The site on this target, a YgjP-like metallopeptidase domain-containing protein from candidate-phyla bacteria, poses a mixed chemical problem. Its helices and loops scatter hydrophobic groups among charged ones, mostly lysines, so an antibody must cover the former without stranding the latter away from water.

Target: MGFKENKEKALALITSRIAYFNKIYKYKYKKFAIKKQKTIWGSCSKKGNLNFNYKLIFLPTELLDYVIVHELCHLKEFNHSKKYWDLVEKAIPNYKILRKQARRFVIKSH

Starting antibody Fv: VH: DVKLVESGGGLVKLGGSLKLSCAASGFDFEYYIMSWVRQTPEKRLELVATIYGPSSDTYHPDTMKGRFTISRDNAKNTLYLQMSSLKSEDTALYYCARVGPGPALEFDYWGQGTTLTVSS VL: DVVMTQTPLSLPVSLGDPASISCRSSQSLLYLDGNTLLHWYLQKPGQSPKLLIYKASKRASGVPDKFSGSGSGTDFTLKISRVEAEDQGVYFCSQSLSVNYTFGGGTKLEIK

This is the structural model for those sequences.
Amino acid sequence: MGFKENKEKALALITSRIAYFNKIYKYKYKKFAIKKQKTIWGSCSKKGNLNFNYKLIFLPTELLDYVIVHELCHLKEFNHSKKYWDLVEKAIPNYKILRKQARRFVIKSH
Amino acid sequence: DVKLVESGGGLVKLGGSLKLSCAASGFDFEYYIMSWVRQTPEKRLELVATIYGPSSDTYHPDTMKGRFTISRDNAKNTLYLQMSSLKSEDTALYYCARVGPGPALEFDYWGQGTTLTVSS
Amino acid sequence: DVVMTQTPLSLPVSLGDPASISCRSSQSLLYLDGNTLLHWYLQKPGQSPKLLIYKASKRASGVPDKFSGSGSGTDFTLKISRVEAEDQGVYFCSQSLSVNYTFGGGTKLEIK
Repeated sequence: MGFKENKEKALALITSRIAYFNKIYKYKYKKFAIKKQKTIWGSCSKKGNLNFNYKLIFLPTELLDYVIVHELCHLKEFNHSKKYWDLVEKAIPNYKILRKQARRFVIKSH
Repeated sequence: DVKLVESGGGLVKLGGSLKLSCAASGFDFEYYIMSWVRQTPEKRLELVATIYGPSSDTYHPDTMKGRFTISRDNAKNTLYLQMSSLKSEDTALYYCARVGPGPALEFDYWGQGTTLTVSS
Repeated sequence: DVVMTQTPLSLPVSLGDPASISCRSSQSLLYLDGNTLLHWYLQKPGQSPKLLIYKASKRASGVPDKFSGSGSGTDFTLKISRVEAEDQGVYFCSQSLSVNYTFGGGTKLEIK
């Protein structure tokens, strides 16, 4: 099953999880795009443009959630400072374990 | 409290058009997935359309494509359903429903519904 | 499309008796994240549907523990341990595995 067939599910699932975490963070965003990329799970530009790989729908929920939170927190802190990781920890207390797992899937959002 | 209030239903001639509205309050409307679900006179529930977050991307089942258009005005916290080329089988009670923020995507809140009757 | 089949269509019960409603899907509702994407809604007379059970077995907020959901794969059951007058209405199962949500035909529960 390819990009076209899974884009609808990705849009639904990612929208739902962003709404969940944004009850905690309350960050504003205009939109995100669903991308077909081989090595990147998500990204956030300096202008706050969010992108997510459609293949996120095949990951365990906690790893999907980690990727979403990782990019959402870039709406507030664009670098990977201690302040940034403190924001991530608010929603994902075990982020260090999940970060290690996510490196195996080549997430290059920073 | 989450509140969804539909309006705009009524009696419409075969082949006619009508626009339904759903006023939302009690949550950050623009970030939630919203759907229209209708209930036929036989009490069957059917998805009509879905609209996603701030991007306003949409989904319509194949049976609904071309005749019904879901839209939203996030500044007014209002969901819409534009219906055209109405048929007798479109007679139903139309509900506005919110998709919950969980990974299972269940409908967590429904409005009271607004009735559309299509007459010959 | 995922076809949802409910039985029975009509369920008369005596006050205080247990009730059981069956739902069957045309394909497994187990998603890759381990969640079972089967939900139950109750539509009381003159009211809109309200979420009762989600993810096959999780009670929605405010739903008493006399309601329980079970099942996996394609076969699901909703049980009510002791039926009361306020439990009357139409019960619907639904799947969210597909973005094209589909619903069972409904089970009307009545006190006889």

Every structure here, like every gain, loss or unchanged result, is estimated by computation rather than measured. Numbering runs sequentially along each chain. Antibody residues are marked VH or VL; unmarked residues are the target's.

## Mutant 1

VL Leu32 rests on Phe58, VL Leu37 grazes Lys9, and VL Ser98 has no lasting contact. What does VL p.Leu32Ile + p.Leu37Asp + p.Ser98Thr do?

Prediction: It is expected to be a stronger binder and becomes the current lead. VL Ile32 still meets Phe58, VL Thr98 stays free, and VL Asp37 forms a salt bridge with Lys9. That charge pair plausibly contributes, though no change is tested alone.

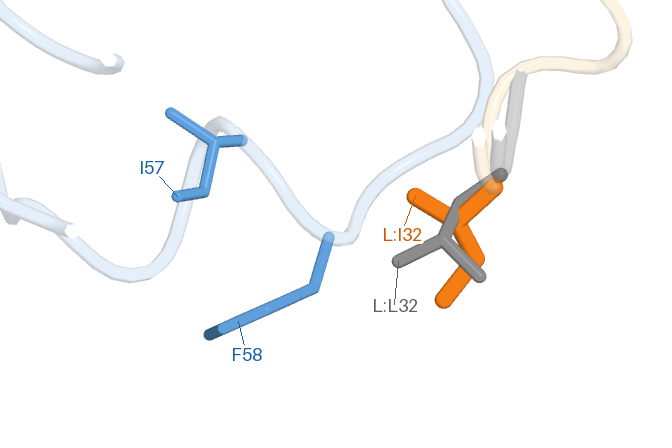
VL p.Leu32Ile near Ile57 and Phe58, with the old side chain gray, the new orange and target residues blue. In every panel, a dashed line is a polar contact in that particular model; the discussion ignores those that don't recur across predictions.

## Mutant 2

VH Ser55 brushes Lys30 and Lys31, and VL Ser96 brushes Lys9. How does VH p.Ser55Asp + VL p.Ser96Arg compare?

Prediction: It is predicted to destabilize the complex greatly. VH Asp55 pairs with Lys7 and the VL Arg96 backbone hydrogen-bonds to Lys9, but the antibody shifts. Lost packing on Ala12, Thr15 and Ala19 probably outweighs these gains.

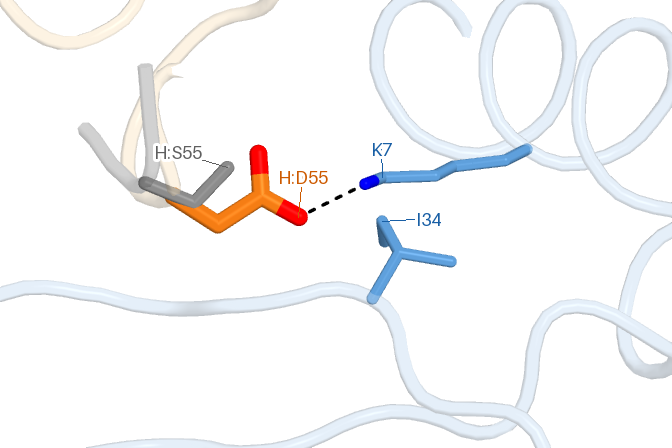
VH p.Ser55Asp near Lys7 and Ile34, with the old binder overlaid on the new pose.

## Mutant 3

VH Tyr59 lies against Glu8, and VL Asp33 hydrogen-bonds to Thr61. What follows from VH p.Tyr59Phe + VL p.Asp33Asn?

Prediction: The predicted effect is positive, and both changes carry forward. VH Phe59 retains the Glu8 contact, while VL Asn33 only skims Thr61 and its surroundings. The contacts do not explain the gain.

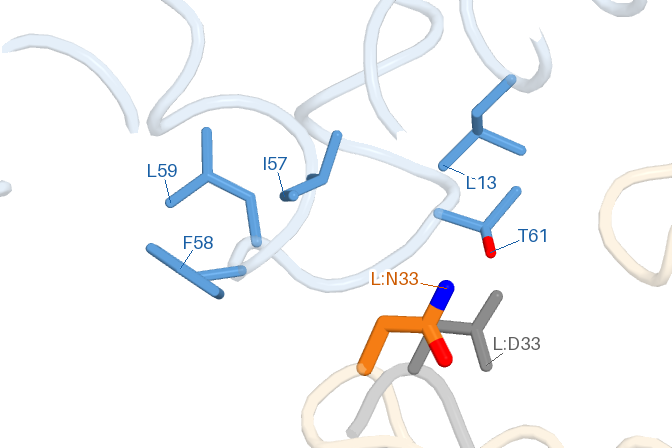
VL p.Asp33Asn near Leu13, Phe58 and Thr61.

## Mutant 4

VL Asp37 pairs with Lys9, and VL Val99 touches Glu8. Does VL p.Asp37Glu + p.Val99Tyr help or hurt?

Prediction: It is expected to hurt badly. VL Glu37 keeps the salt bridge and VL Tyr99 adds a hydrogen bond to Glu8, so the contacts offer no clear cause.

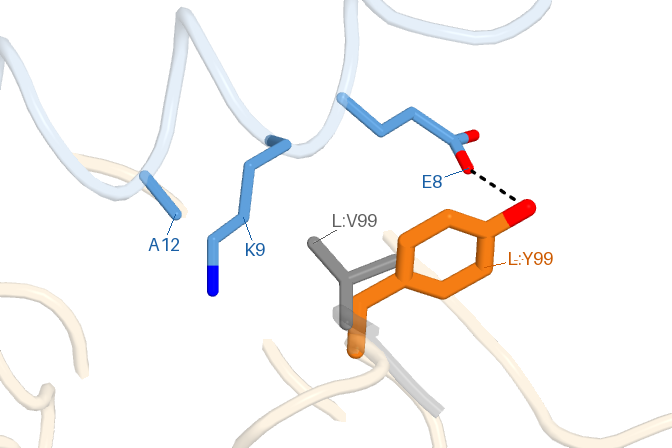
VL p.Val99Tyr beside Glu8, Lys9 and Ala12.

## Mutant 5

VH Ile33 covers Ala12 and Thr15, and the VL Leu97 backbone hydrogen-bonds to Lys9. What about VH p.Ile33Thr + VL p.Leu97Phe?

Prediction: The predicted effect is roughly neutral, so the current lead stays. VH Thr33 merely grazes Thr15, while VL Phe97 keeps the backbone bond and reaches Met1. Lost and gained packing may cancel.

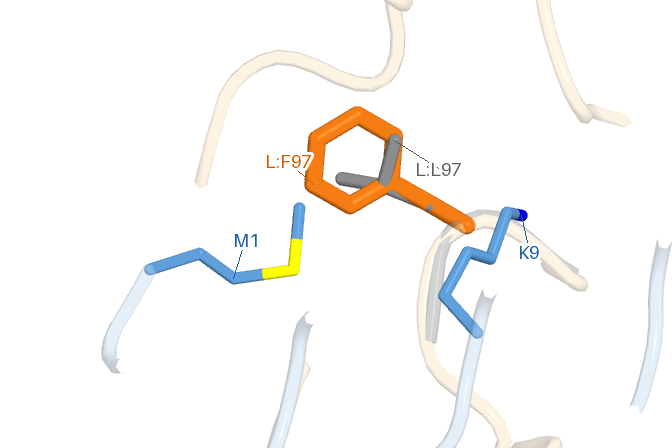
VL p.Leu97Phe with Met1 and Lys9.

## Mutant 6

VH Tyr32 sits on Ala19, and the VH Gly102 backbone hydrogen-bonds to Ser16. How does VH p.Tyr32Val + p.Gly102Arg fare?

Prediction: A weaker binder is expected. Both interactions fade to glancing contact. Valine may be too short, and arginine may fit poorly beside the positive Arg17.

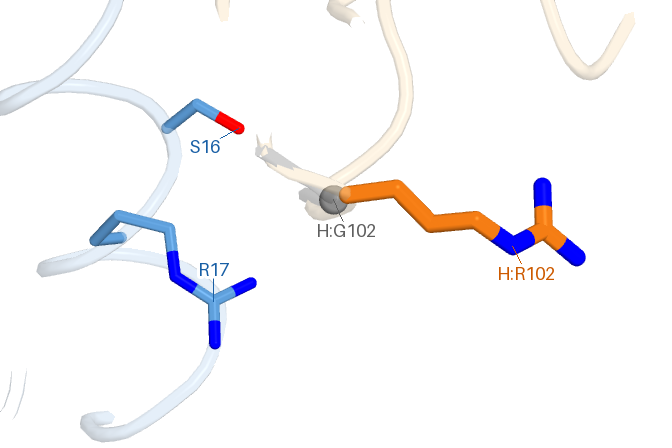
VH p.Gly102Arg beside Ser16 and Arg17.

## Mutant 7

VH Gly53 lightly touches Thr15 and Tyr29, while VH Gly102 bonds to Ser16. What does VH p.Gly53Asp + p.Gly102Arg do?

Prediction: The predicted effect is strongly negative, and no reliable bound arrangement emerges. Either glycine may occupy a spot with little room for a large side chain.

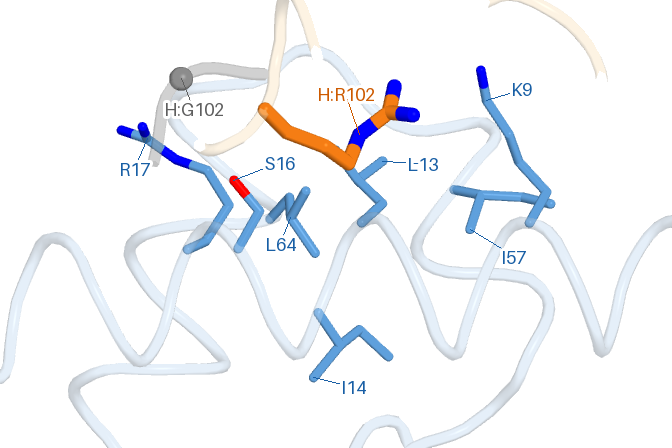
VH p.Gly102Arg overlaid on the earlier pose, near Leu13, Ser16 and Arg17.

## Mutant 8

VH Tyr31 meets Tyr29, VH Pro54 meets Tyr29 and Lys30, and VH Pro103 meets Arg17 and Thr61. What comes of VH p.Tyr31Arg + p.Pro54Asp + p.Pro103Asn?

Prediction: This is expected to be a much weaker binder, and its placement is uncertain. Exchanging rings for polar side chains may sacrifice both packing and loop rigidity.

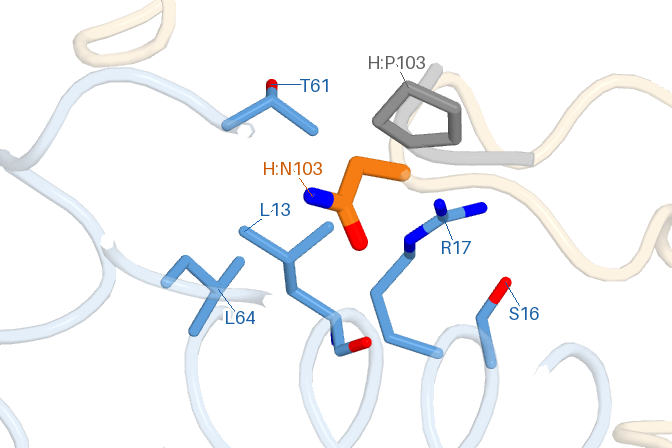
VH p.Pro103Asn overlaid on the earlier pose, near Arg17 and Thr61.

## Mutant 9

VH Tyr31 leans on Tyr29, and VL Leu97 holds Lys9 through its backbone. How does VH p.Tyr31Ile + VL p.Leu97Asp compare?

Prediction: The pair is predicted to destabilize the complex severely. Without a trustworthy structure, lost aromatic packing and the cost of burying aspartate remain guesses.

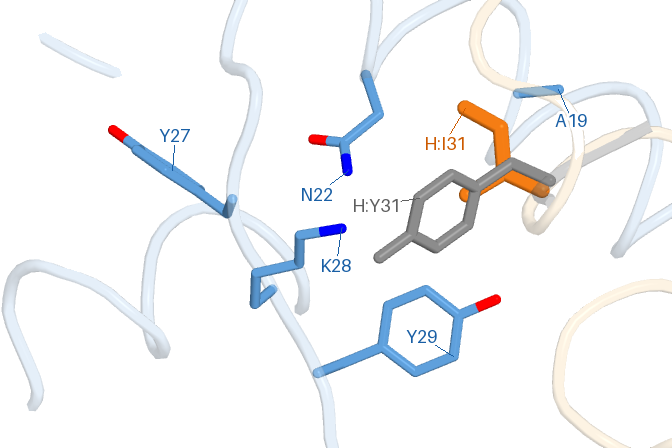
VH p.Tyr31Ile near Ala19, Lys28 and Tyr29.

## Mutant 10

VH Gly100 and VH Gly102 both make backbone hydrogen bonds to Ser16. What happens with VH p.Gly100Arg + p.Gly102Arg?

Prediction: The changes are expected to hurt greatly, leaving no dependable pose. Bulky cations probably crowd this close-fitting CDR-H3 loop and may repel Arg17.

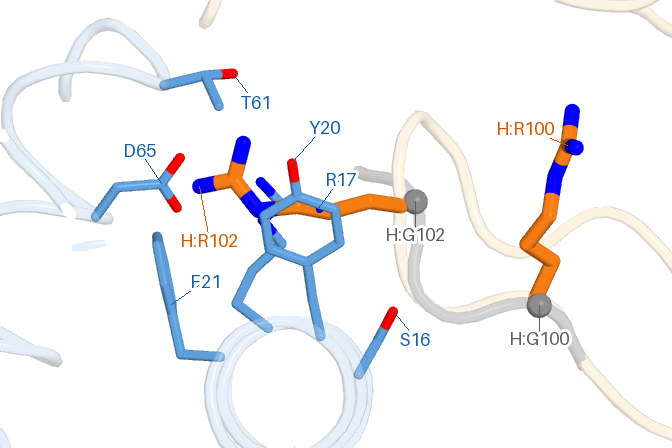
VH p.Gly100Arg + p.Gly102Arg overlaid on the earlier pose, near Ser16, Arg17 and Tyr20.

## Mutant 11

VL Tyr31 lies against Lys9 and Ile57, while VL Lys58 has no persistent contact. What is the effect of VL p.Tyr31Pro + p.Lys58Thr?

Prediction: It is predicted to stabilize the complex and becomes the current lead. Neither new residue steadily touches the target. However, VH Ser55 gains a backbone-to-backbone hydrogen bond with Lys30 and packing against Lys31, and VH Leu105 reaches Lys9. Better seating, or less positive charge facing a lysine-rich target, could be responsible.

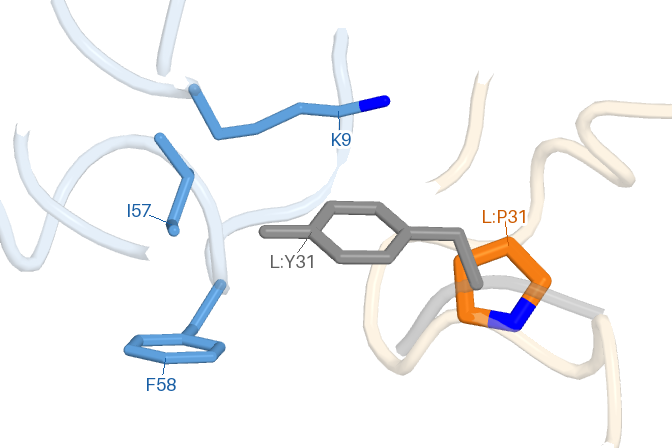
VL p.Tyr31Pro near Lys9, Ile57 and Phe58.

## Mutant 12

VH Pro54 rests on Tyr29 and Lys30, and VH Gly102 bonds to Ser16. How does VH p.Pro54Ala + p.Gly102Ala fare?

Prediction: A far weaker binder is expected. VH Ala102 keeps its bond and adds contacts with Leu13 and Arg17, but VH Ala54 scarcely reaches Tyr29. VH Tyr31 also loses Tyr29 and VH Ser55 its Lys30 bond, suggesting that releasing this target loop is costly.

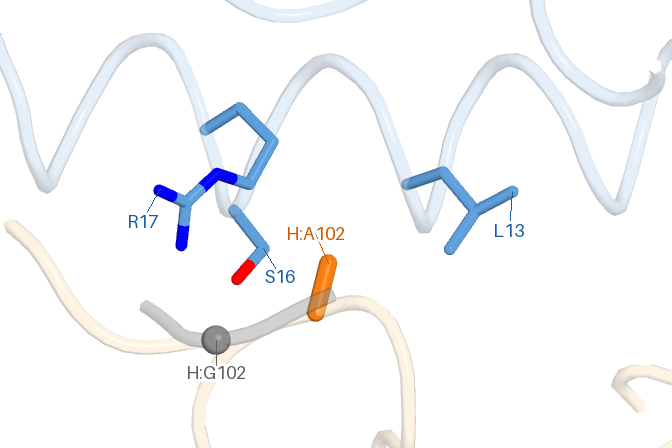
VH p.Gly102Ala with Leu13, Ser16 and Arg17.

## Mutant 13

VH Pro101 contacts Ala19 and Tyr20 while its backbone bonds to Ser16 and Arg17; VH Leu105 covers Lys9 and Ala12. What about VH p.Pro101Asn + p.Leu105Phe?

Prediction: The predicted effect is sharply negative, with no convincing pose. Asparagine may loosen the loop, or phenylalanine may overfill the space against the helix.

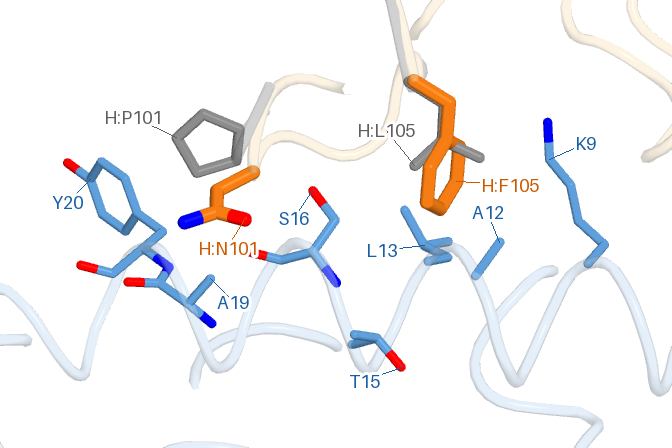
VH p.Pro101Asn + p.Leu105Phe overlaid on the earlier pose, near Ala12, Ser16 and Tyr20.

## Mutant 14

VH Tyr31 touches Tyr29, VH Tyr52 covers Leu11 and Ala12, and VH Gly100 bonds to Ser16. What follows from VH p.Tyr31Arg + p.Tyr52Thr + p.Gly100Tyr?

Prediction: Together they are expected to hurt considerably. VH Arg31 settles on Ala19, VH Thr52 only brushes Leu11 and Thr15, and VH Tyr100 loses the Ser16 bond. Reduced aromatic packing and backbone bonding probably both matter.

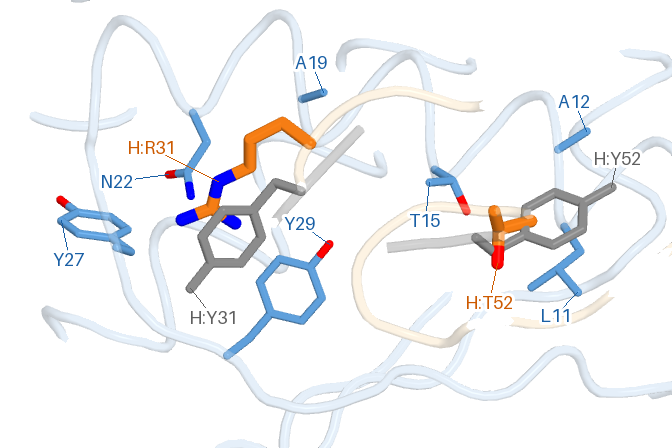
VH p.Tyr31Arg + p.Tyr52Thr near Leu11, Ala19 and Tyr29.

## Mutant 15

VH Pro54 contacts Tyr29 and Lys30, VH Asp57 contacts Leu11, and VL Tyr101 grazes Ala12. What does VH p.Pro54Glu + VH p.Asp57Gly + VL p.Tyr101Asn do?

Prediction: It is predicted to destabilize the complex greatly. None of the new residues holds a steady contact, and a new salt bridge between VH Glu30 and Lys28 apparently cannot compensate.

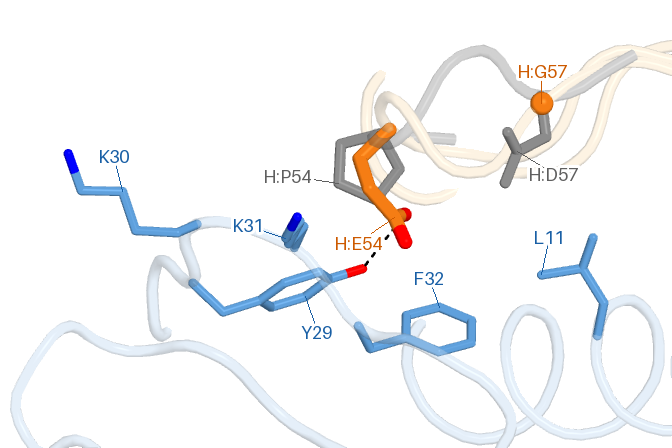
VH p.Pro54Glu + p.Asp57Gly near Leu11, Tyr29 and Lys30.

## Mutant 16

VH Pro103 lies against Arg17 and Thr61, and VL Asp37 pairs with Lys9. How does VH p.Pro103Tyr + VL p.Asp37Leu compare?

Prediction: It is expected to be a weaker binder. VH Tyr103 packs more widely and hydrogen-bonds to Arg17 and Asp65, but the Lys9 salt bridge disappears, as does the bond from VL Asn35 to Thr61. These losses may outweigh the added packing.

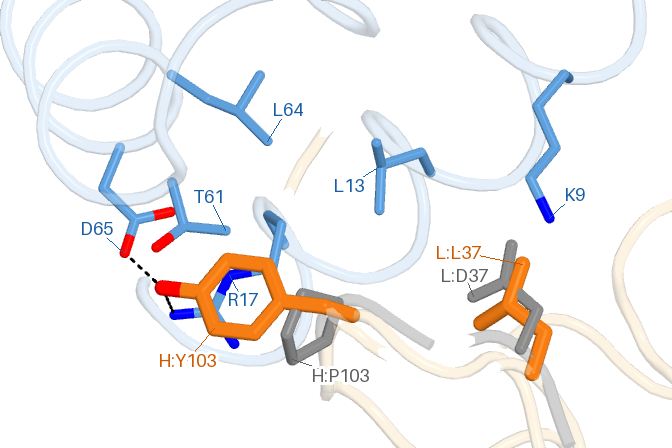
VH p.Pro103Tyr + VL p.Asp37Leu with Lys9, Arg17, Thr61 and Asp65.

## What the predictions favor

Mutant 11 is the best overall and is expected to be a much stronger binder than the start. It carries VH p.Tyr59Phe and VL p.Tyr31Pro + p.Leu32Ile + p.Asp33Asn + p.Leu37Asp + p.Lys58Thr + p.Ser98Thr.

Final antibody Fv: VH: DVKLVESGGGLVKLGGSLKLSCAASGFDFEYYIMSWVRQTPEKRLELVATIYGPSSDTFHPDTMKGRFTISRDNAKNTLYLQMSSLKSEDTALYYCARVGPGPALEFDYWGQGTTLTVSS VL: DVVMTQTPLSLPVSLGDPASISCRSSQSLLPINGNTDLHWYLQKPGQSPKLLIYKASTRASGVPDKFSGSGSGTDFTLKISRVEAEDQGVYFCSQSLTVNYTFGGGTKLEIK

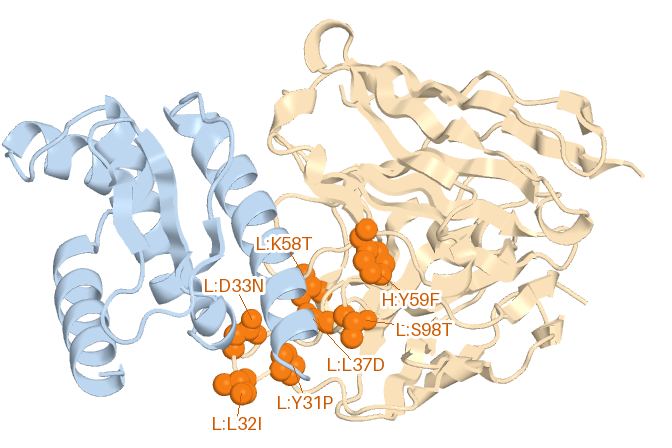
The final complex, with the target pale blue, the binder pale orange and side chains that differ from the start as orange spheres.

Because changes come in groups, preferences at single positions are inferences. The predictions favor a compact glycine and proline loop at VH 100–103, with its backbone bonded to Ser16 and Arg17. Around it, they favor hydrophobic cover of the helix by VH Tyr32, VH Ile33, VH Tyr52 and VH Leu105, and rings at VH Tyr31 and VH Pro54 against Tyr29, beside a small VH Ser55. Lys9 appears best served by a short acidic partner, VL Asp37, together with backbone bonds from VL Ser96 and VL Leu97.

They disfavor bulky replacements for the CDR-H3 glycines, giving up VH Pro54, and trading established packing for new salt bridges. Extra contacts alone do not ensure stronger predicted binding.